Side-chain substitutions in a minibinder against a DUF6036 domain-containing protein

The target is a DUF6036 domain-containing protein from Thermoleophilia.

Target sequence: MTPQAEDPDARRPPDVERIFATLAAHDVDYVVVGGLAVQTHGHMRTTFDIDIYPRPTPDNLGRLADALRALEARALNPGSEEIDISAAMLPRATLWQFDSRDGAIDVLHDAPGAPPYEELRAGALVIQLGGLEIAIAGRDDLISMKRAGARPVDLDDLAVLTEPPPPDN

Starting binder sequence: MSEELRPLLFFQKGLYRLSDRRFRELVRAVENGTVEEFQRRLLEEQGGRNGSFFRAFVEEVRKLQAQQ

This is the structural model for those sequences.
Amino acid sequence: MTPQAEDPDARRPPDVERIFATLAAHDVDYVVVGGLAVQTHGHMRTTFDIDIYPRPTPDNLGRLADALRALEARALNPGSEEIDISAAMLPRATLWQFDSRDGAIDVLHDAPGAPPYEELRAGALVIQLGGLEIAIAGRDDLISMKRAGARPVDLDDLAVLTEPPPPDN
Amino acid sequence: MSEELRPLLFFQKGLYRLSDRRFRELVRAVENGTVEEFQRRLLEEQGGRNGSFFRAFVEEVRKLQAQQ
Repeated sequence: MTPQAEDPDARRPPDVERIFATLAAHDVDYVVVGGLAVQTHGHMRTTFDIDIYPRPTPDNLGRLADALRALEARALNPGSEEIDISAAMLPRATLWQFDSRDGAIDVLHDAPGAPPYEELRAGALVIQLGGLEIAIAGRDDLISMKRAGARPVDLDDLAVLTEPPPPDN
Repeated sequence: MSEELRPLLFFQKGLYRLSDRRFRELVRAVENGTVEEFQRRLLEEQGGRNGSFFRAFVEEVRKLQAQQ
């Protein structure tokens, strides 16, 4: 008998990287948007949310629902405490806010200013890290989404994304 | 800094919520070839947790340094 037969999931600290690993393990098609995407384009802002825009097909949303359940996710939207996470549930709001074992995850659907998913994905910056491919929304798409949102944090991101480059000599 | 490393570098800043000062230290560590020392300090601050994405980033930096 080994004294280390304890359940490692019950004792592990939160690991935000496991969010991305779990999405990959369930073959979820998505694009990272929001603040993390803005920062990945080279901006020095202190911002952190995991915002994802999944391909809105029933099969993909089913795989996302499975991944969210594996992350022990719970929707924080008002009135959602009794709703099972499912492919049918996810399109019912433009934004689902989840709390998970490994951190907060926001899931977008038909968000204002976003192009159709296939165009969003085609314009994405793809990074390779840890054997994973992660698609990051392109600059123009992020600008369009931030303009449609028009919240104070969106205006800050717009200023950074649209700042003209410093003049040459 | 290579254009391939730059998005990975900023992704690390967001993922680990690095302050601007710590991020500039990371940038210098990449440029000076001391990124493994930065990794060691980060792991100590995080209570020994080892971020797989950060390890993969360090390995990519090492590959580029070994090539040129």

All structures and binding effects described here were computed, and none was measured.

Trial 1. Binder Gln12 to Glu in helix 1, with Asp20 to Phe in helix 2, was predicted to be strongly deleterious. Gln12 had grazed target Leu129, and Asp20 had rested against target Met44. The variant could not be placed reliably on the target, so neither change could be singled out. The starting design remained the parent, the design on which each trial was built and against which it was judged.

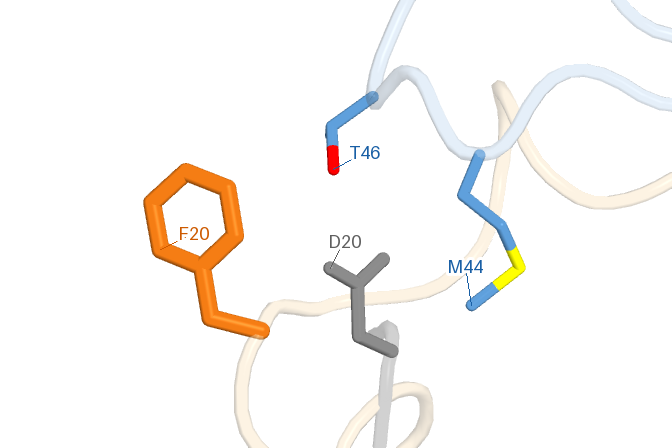
Asp20 to Phe near target Met44 and Thr46, overlaid on the parent's pose, with the old side chain gray, the new one orange and target residues blue. In every panel, a dashed line is a polar contact in that particular model; only those that persist from model to model count as bonds in the text.

Trial 2. Gly51 to Glu and Glu60 to Gln, both in helix 4, were together predicted to strengthen binding. Gly51 had only brushed target Glu17, whereas Glu51 hydrogen-bonded to it through its backbone. Glu60 had lacked a steady partner, but Gln60, whose amide can donate a hydrogen bond, engaged the backbone of target Gln128. Either bond may have helped, and both substitutions were carried forward.

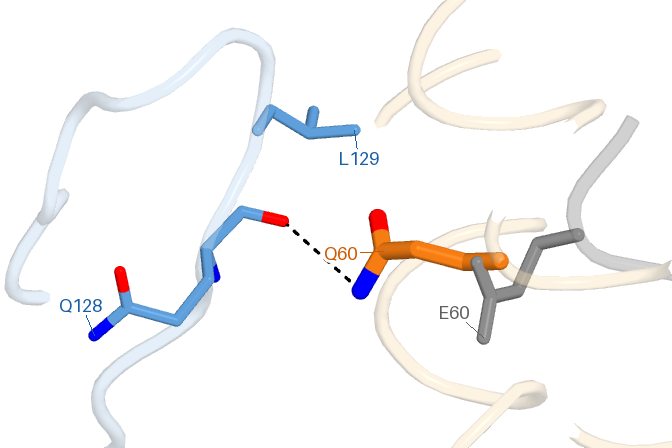
Glu60 to Gln beside target Gln128 and Leu129.

Trial 3. For Glu44 to Asn in helix 3 and Gly47 to Pro in the following loop, the predicted effect was negative. Neither position held the target before or after. However, binder Arg49 approached the like-charged target Arg12, Phe10 lost target Met44, and Phe11 lost target Ile134 and Ile136. Proline may have reshaped the loop, though it was not tested alone. The parent was kept.

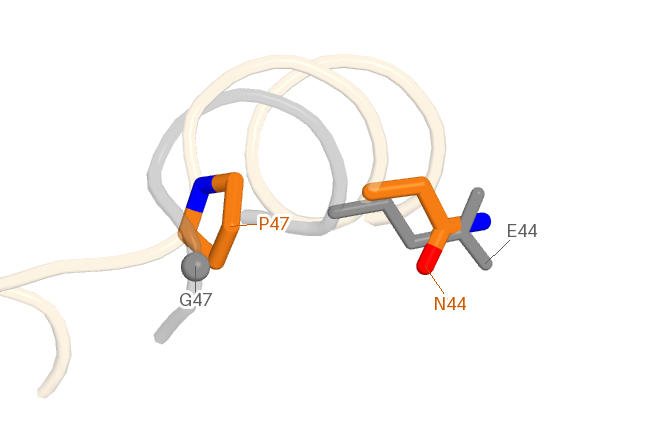
Glu44 to Asn and Gly47 to Pro, with the old binder overlaid on the new pose and no target residue near enough to draw.

Trial 4. Glu44 to Gly, combined with Ser52 to Arg in helix 4, was predicted to weaken binding. Position 44 stayed out of contact, while Arg52 turned serine's hydrogen bond with target Glu17 into a salt bridge. Binder Arg49 again neared target Arg12, and Leu8 lost target Leu129. These shifts, or glycine's tendency to loosen helices, may have outweighed the new charge pair. Both changes were dropped.

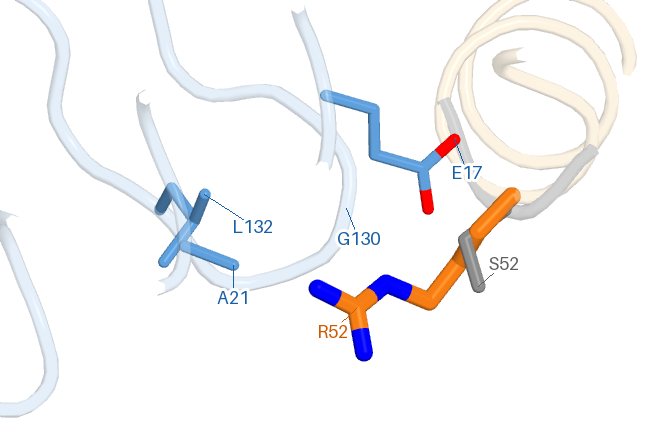
Ser52 to Arg with target Glu17, Ala21, Gly130 and Leu132.

Trial 5. Pro7 to Ile, in helix 1, was predicted to be neutral. Proline had touched target Leu125, and the branched isoleucine reached Ile127 as well. Binder Leu8 meanwhile lost target Ile127 and Leu129, so hydrophobic contact seems to have been redistributed rather than added. The parent stayed unchanged.

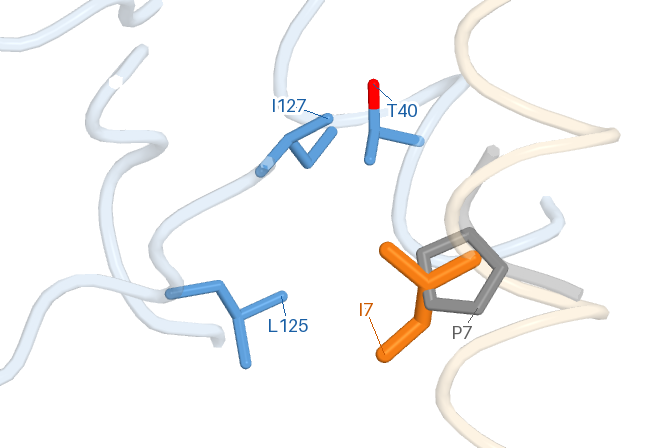
Pro7 to Ile near target Thr40, Leu125 and Ile127.

Trial 6. Leu8 to Asp in helix 1, with Glu44 to Asp, had a strongly negative predicted effect, and no dependable pose emerged. Leu8 had lain against target Ile127 and Leu129, whereas Glu44 had no steady contact. A carboxylate on that hydrophobic strand surface is the likelier cause, although the pair was not separated. Neither was kept.

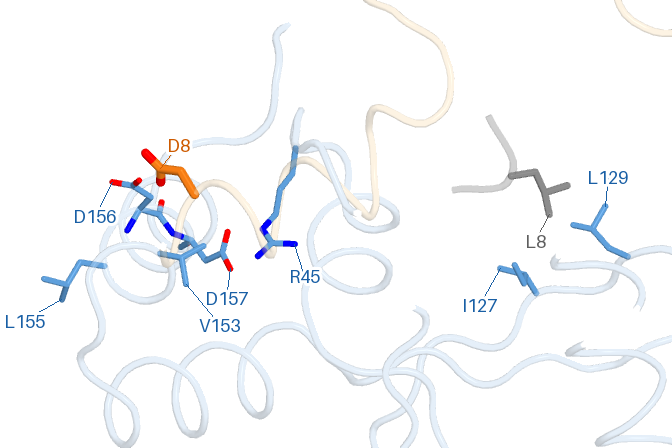
Leu8 to Asp overlaid on the parent's pose, with target residues including Ile127 and Leu129.

Trial 7. Arg49 to Leu, in the loop before helix 4, and Glu51 to Asp were predicted to weaken binding greatly. In the parent, Arg49 had no stable partner and the Glu51 backbone bonded to target Glu17. The variant's placement was uncertain. A shorter acid or an exposed leucine might have disturbed this approach to Glu17, and the pair was discarded.

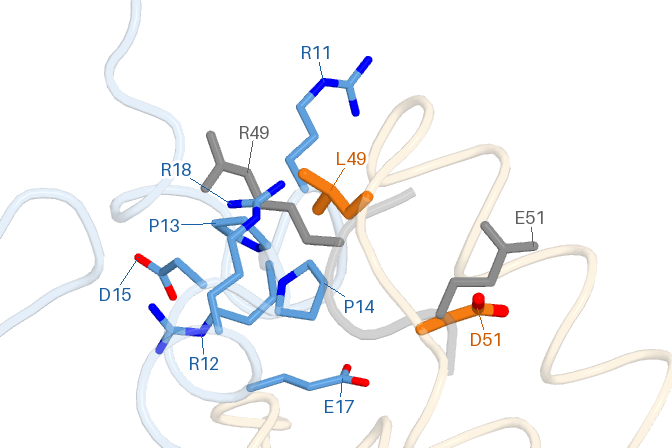
Arg49 to Leu and Glu51 to Asp near target Arg12, Pro13, Asp15 and Glu17.

Trial 8. Glu45 to Gln, in helix 3, was predicted to be deleterious and was not retained. Neither side chain engaged the target steadily. Binder Phe10 even gained contacts with target Gln39 and His43, so the contacts do not explain the result.

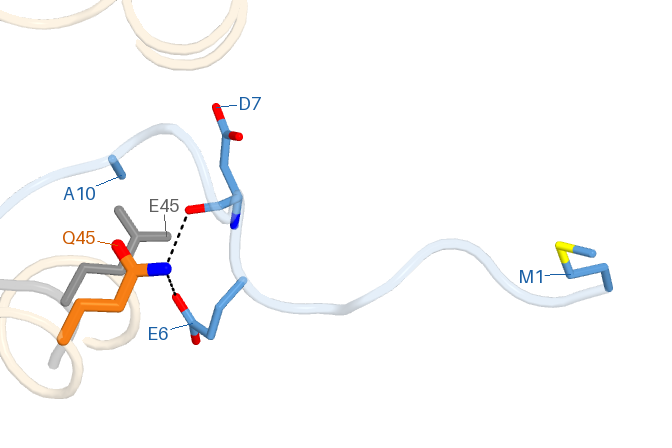
Glu45 to Gln with target Met1, Glu6, Asp7 and Ala10.

Trial 9. The predicted effect of Met1 to Arg, at the binder's N-terminus, was negative. Neither residue made lasting contact with the target, leaving no evident structural cause. Met1 stayed.

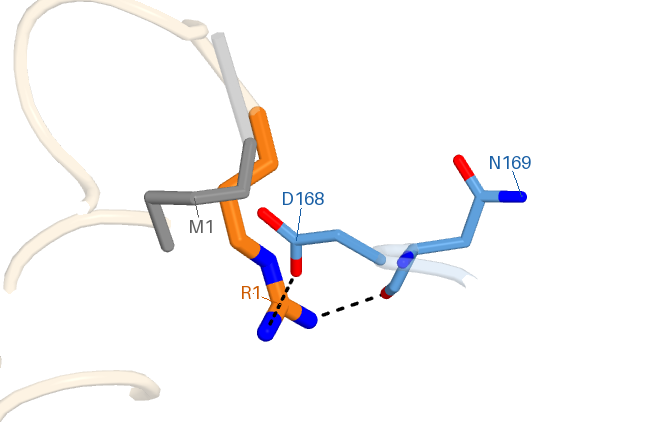
Met1 to Arg near target Asp168 and Asn169.

Trial 10. Lys13 to Gln, in helix 1, was predicted to be beneficial. Lysine had leaned on target Gln39 and Met44, while glutamine hydrogen-bonded to Gln39. The binder's Phe10 backbone also bonded to Gln39 and Leu15 reached target Leu36, although contacts with target Met44 and between Leu8 and target Ile127 were lost. Pairing one neutral amide with another may have seated the helix better. This variant became the parent.

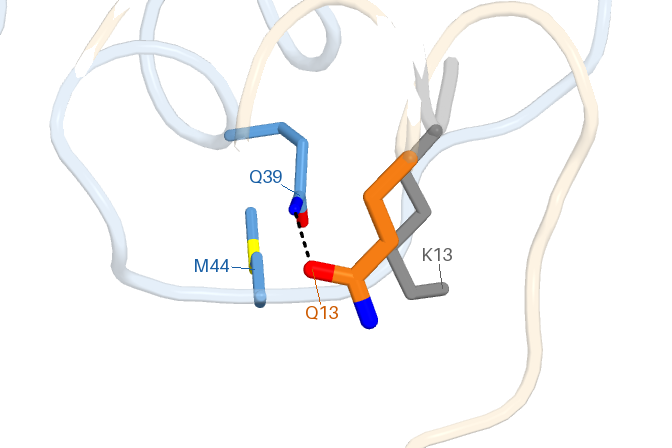
Lys13 to Gln beside target Gln39 and Met44.

Trial 11. Leu8 to Phe and Phe10 to Asn, both in helix 1, were predicted to weaken binding. Phe8 added target Ile127 to its Leu129 contact. Asn10 bonded to the backbone of target Thr40 but gave up the ring's contact with Gly42. Binder Phe11 lost target Leu129, and Leu15 exchanged target Leu36 for Phe20, suggesting a shifted helix. The parent was retained.

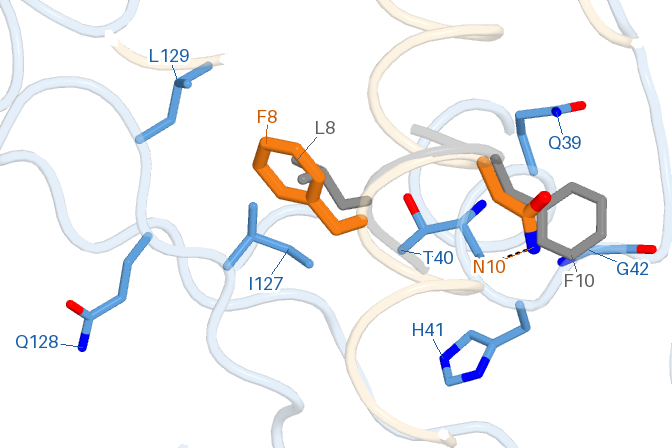
Phe10 to Asn and Leu8 to Phe with target Thr40, Gly42, Ile127 and Leu129.

Trial 12. Pairing Phe10 to Asn with Ser52 to Asn was predicted to be strongly deleterious. Asn10 again bonded to target Thr40, but this position lost Gln39 and Gly42. Asn52 engaged target Glu17 more extensively than serine had, while binder Phe11 lost target Thr40 and Leu15 lost target Leu36. The added polar contacts apparently did not offset the lost packing, and the variant was set aside.

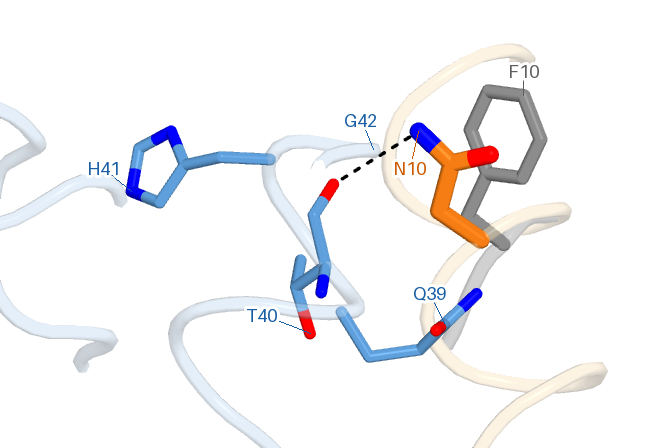
Phe10 to Asn with target Gln39, Thr40, His41 and Gly42.

Trial 13. For Phe11 to Trp in helix 1 and Asn50 to Asp in the loop, the predicted effect was strongly negative, with no trustworthy pose. Phe11 had filled a pocket lined by target Phe20, Leu36, Thr40, Ile127, Leu129, Ile134 and Ile136. Asn50 had bonded to the backbone of target Val16 and Glu17. Tryptophan may be too bulky, and aspartate lacks the amide's hydrogen-bond donor, so either could be responsible. Both were dropped.

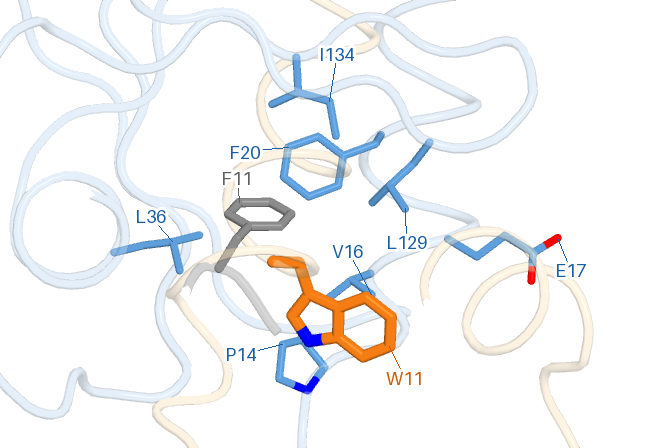
Phe11 to Trp overlaid on the parent's pose, near target Phe20, Leu36, Leu129 and Ile134.

Trial 14. Pro7 to Phe with Leu8 to Phe was predicted to weaken binding severely. Phe7 touched target Thr40 and His41 as well as Leu125, and Phe8 again added target Ile127. As in trial 11, binder Phe11 lost target Leu129 and Leu15 lost target Leu36. Extra bulk at the pocket's rim may have displaced these neighbors. The parent stood.

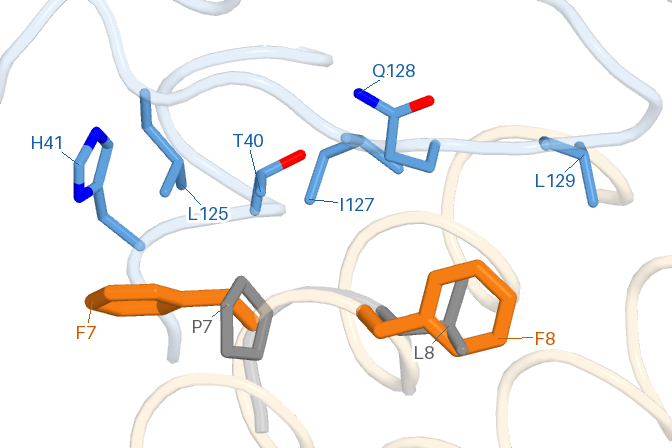
Pro7 to Phe and Leu8 to Phe with target His41, Leu125, Ile127 and Leu129.

Trial 15. Phe11 to Glu and Tyr16 to Ala, both in helix 1, had a large negative predicted effect, and the complex could not be modelled with confidence. A charge replaced the ring in the hydrophobic pocket, and the ring lying on target Val16 was removed. Burying glutamate would plausibly be costly, though it was not tested alone. Neither change was adopted.

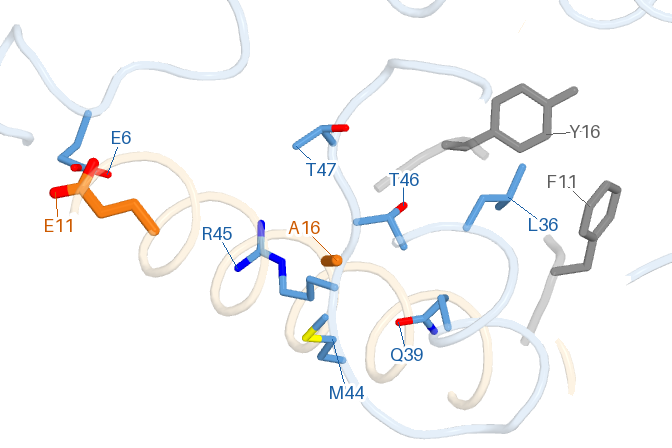
Phe11 to Glu and Tyr16 to Ala overlaid on the parent's pose, with target Leu36, Gln39 and Met44.

Trial 16. Arg49 to Gln together with Ser52 to Lys was predicted to be deleterious. Position 49 moved from target Pro13 to Asp15. Lys52 lay against target Glu17 and bonded to it through its backbone, but serine's side-chain hydrogen bond was gone. That loss, or binder Phe11 leaving target Ile134, may explain the decline. The parent was kept.

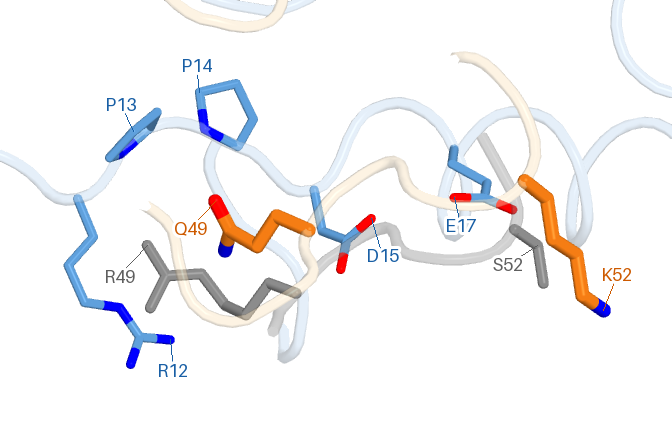
Arg49 to Gln and Ser52 to Lys near target Pro13, Asp15 and Glu17.

Trial 17. Pro7 to Ile with Tyr16 to Phe was predicted to strengthen binding. Ile7 again spanned target Leu125 and Ile127, and Phe16 kept tyrosine's contact with target Val16. Binder Leu15 gained target Phe20, while the Asn50 and Phe53 backbones bonded to target Asp15 and Glu17, respectively. Ile7 alone had been predicted neutral in an earlier parent, so the gain could reflect the lost hydroxyl, the combination or the changed background. Both substitutions entered the parent.

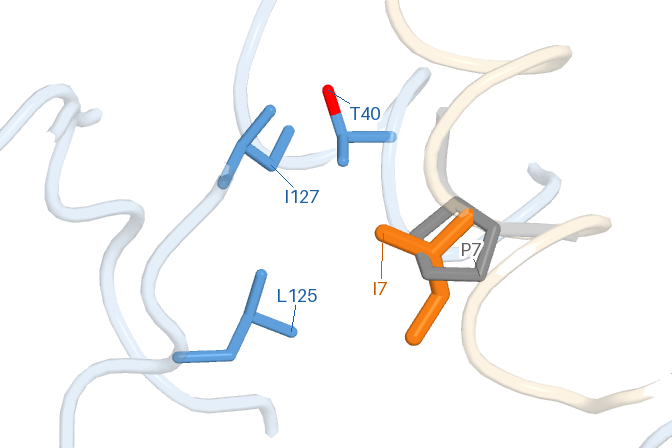
Pro7 to Ile with target Thr40, Leu125 and Ile127.

Trial 18. Phe10 to Asn, with Phe57 to Met in helix 4, gave a negative predicted effect. Asn10 traded target Gly42 for a bond to the Thr40 backbone, and Met57 preserved the contact with target Leu129. The binder's Asn50 and Ser52 lost their backbone bonds to target Asp15 and Glu17, possibly because the flexible methionine supported this region less well. The pair was not kept.

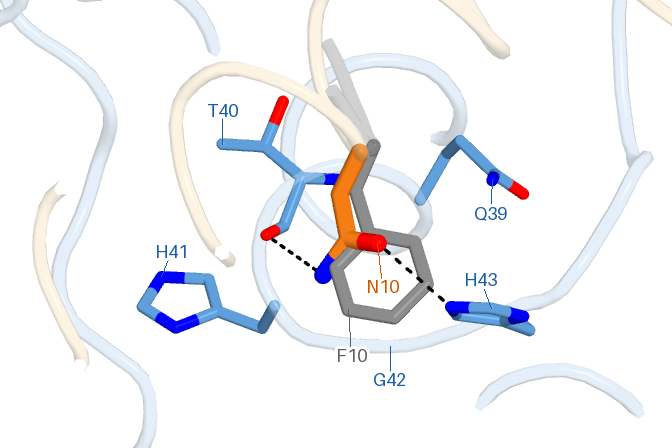
Phe10 to Asn near target Thr40, Gly42 and His43.

Trial 19. Arg6 to Gln in helix 1, with Phe10 to Asn, was predicted to be neutral. Gln6 lost arginine's salt bridge to target Asp168, and Asn10 made the same exchange as in trial 18. Unless the effects cancelled, neither that bridge nor the ring was essential, which suggests that partner substitutions contributed to the earlier declines with Asn10. The parent remained.

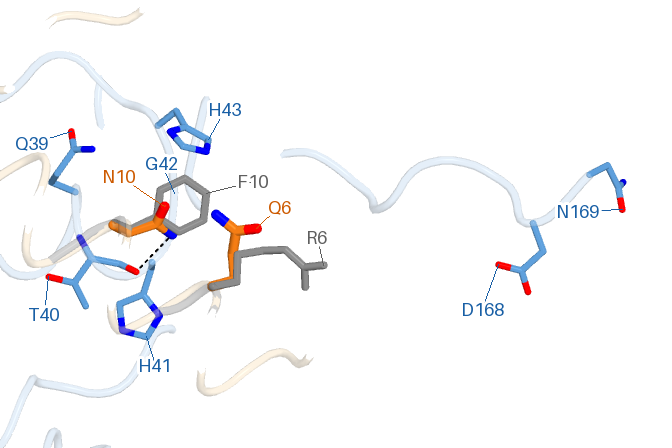
Phe10 to Asn and Arg6 to Gln with target Thr40, Gly42 and Asp168.

The best design was that of trial 17, carrying Pro7 to Ile, Lys13 to Gln, Tyr16 to Phe, Gly51 to Glu and Glu60 to Gln. It had a confidently modelled interface and was predicted to bind far better than the starting design.

Final binder sequence: MSEELRILLFFQQGLFRLSDRRFRELVRAVENGTVEEFQRRLLEEQGGRNESFFRAFVEQVRKLQAQQ

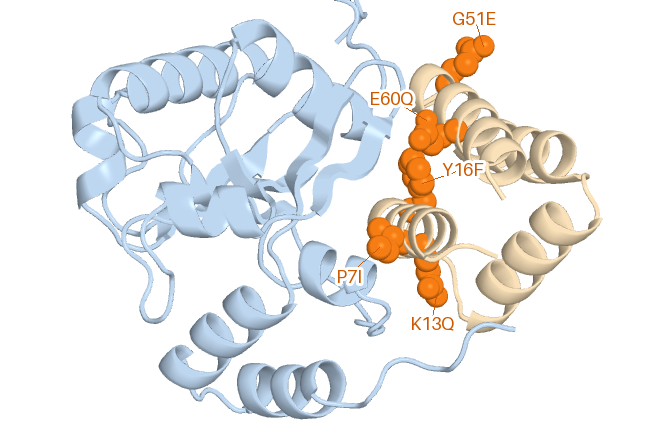
The final complex, with the target pale blue, the binder pale orange and side chains that differ from the start as orange spheres.

The predictions favor a hydrophobic center of well-matched size. Binder Phe11 sits among target Leu36, Thr40, Ile127, Ile134 and Ile136, with Ile7, Leu15 and Phe16 covering nearby nonpolar surface. From helix 4, binder Phe53, Ala56 and Phe57 meet target Leu129. Around this center, they favor neutral polar side chains on the binder: Gln13 facing target Gln39, Gln60 beside target Gln128, and Asn50 and a small Ser52 where the binder's loop and helix 4 meet target Asp15 to Glu17. Binder positions 6 and 10 appear more tolerant.

Although the evidence comes from paired substitutions, the predictions argue against acids at binder positions 8, 11 and 50, larger rings at 7, 8 and 11, and longer side chains at 52. They also suggest that a new contact is a poor bargain when it disturbs the packing around binder Phe11.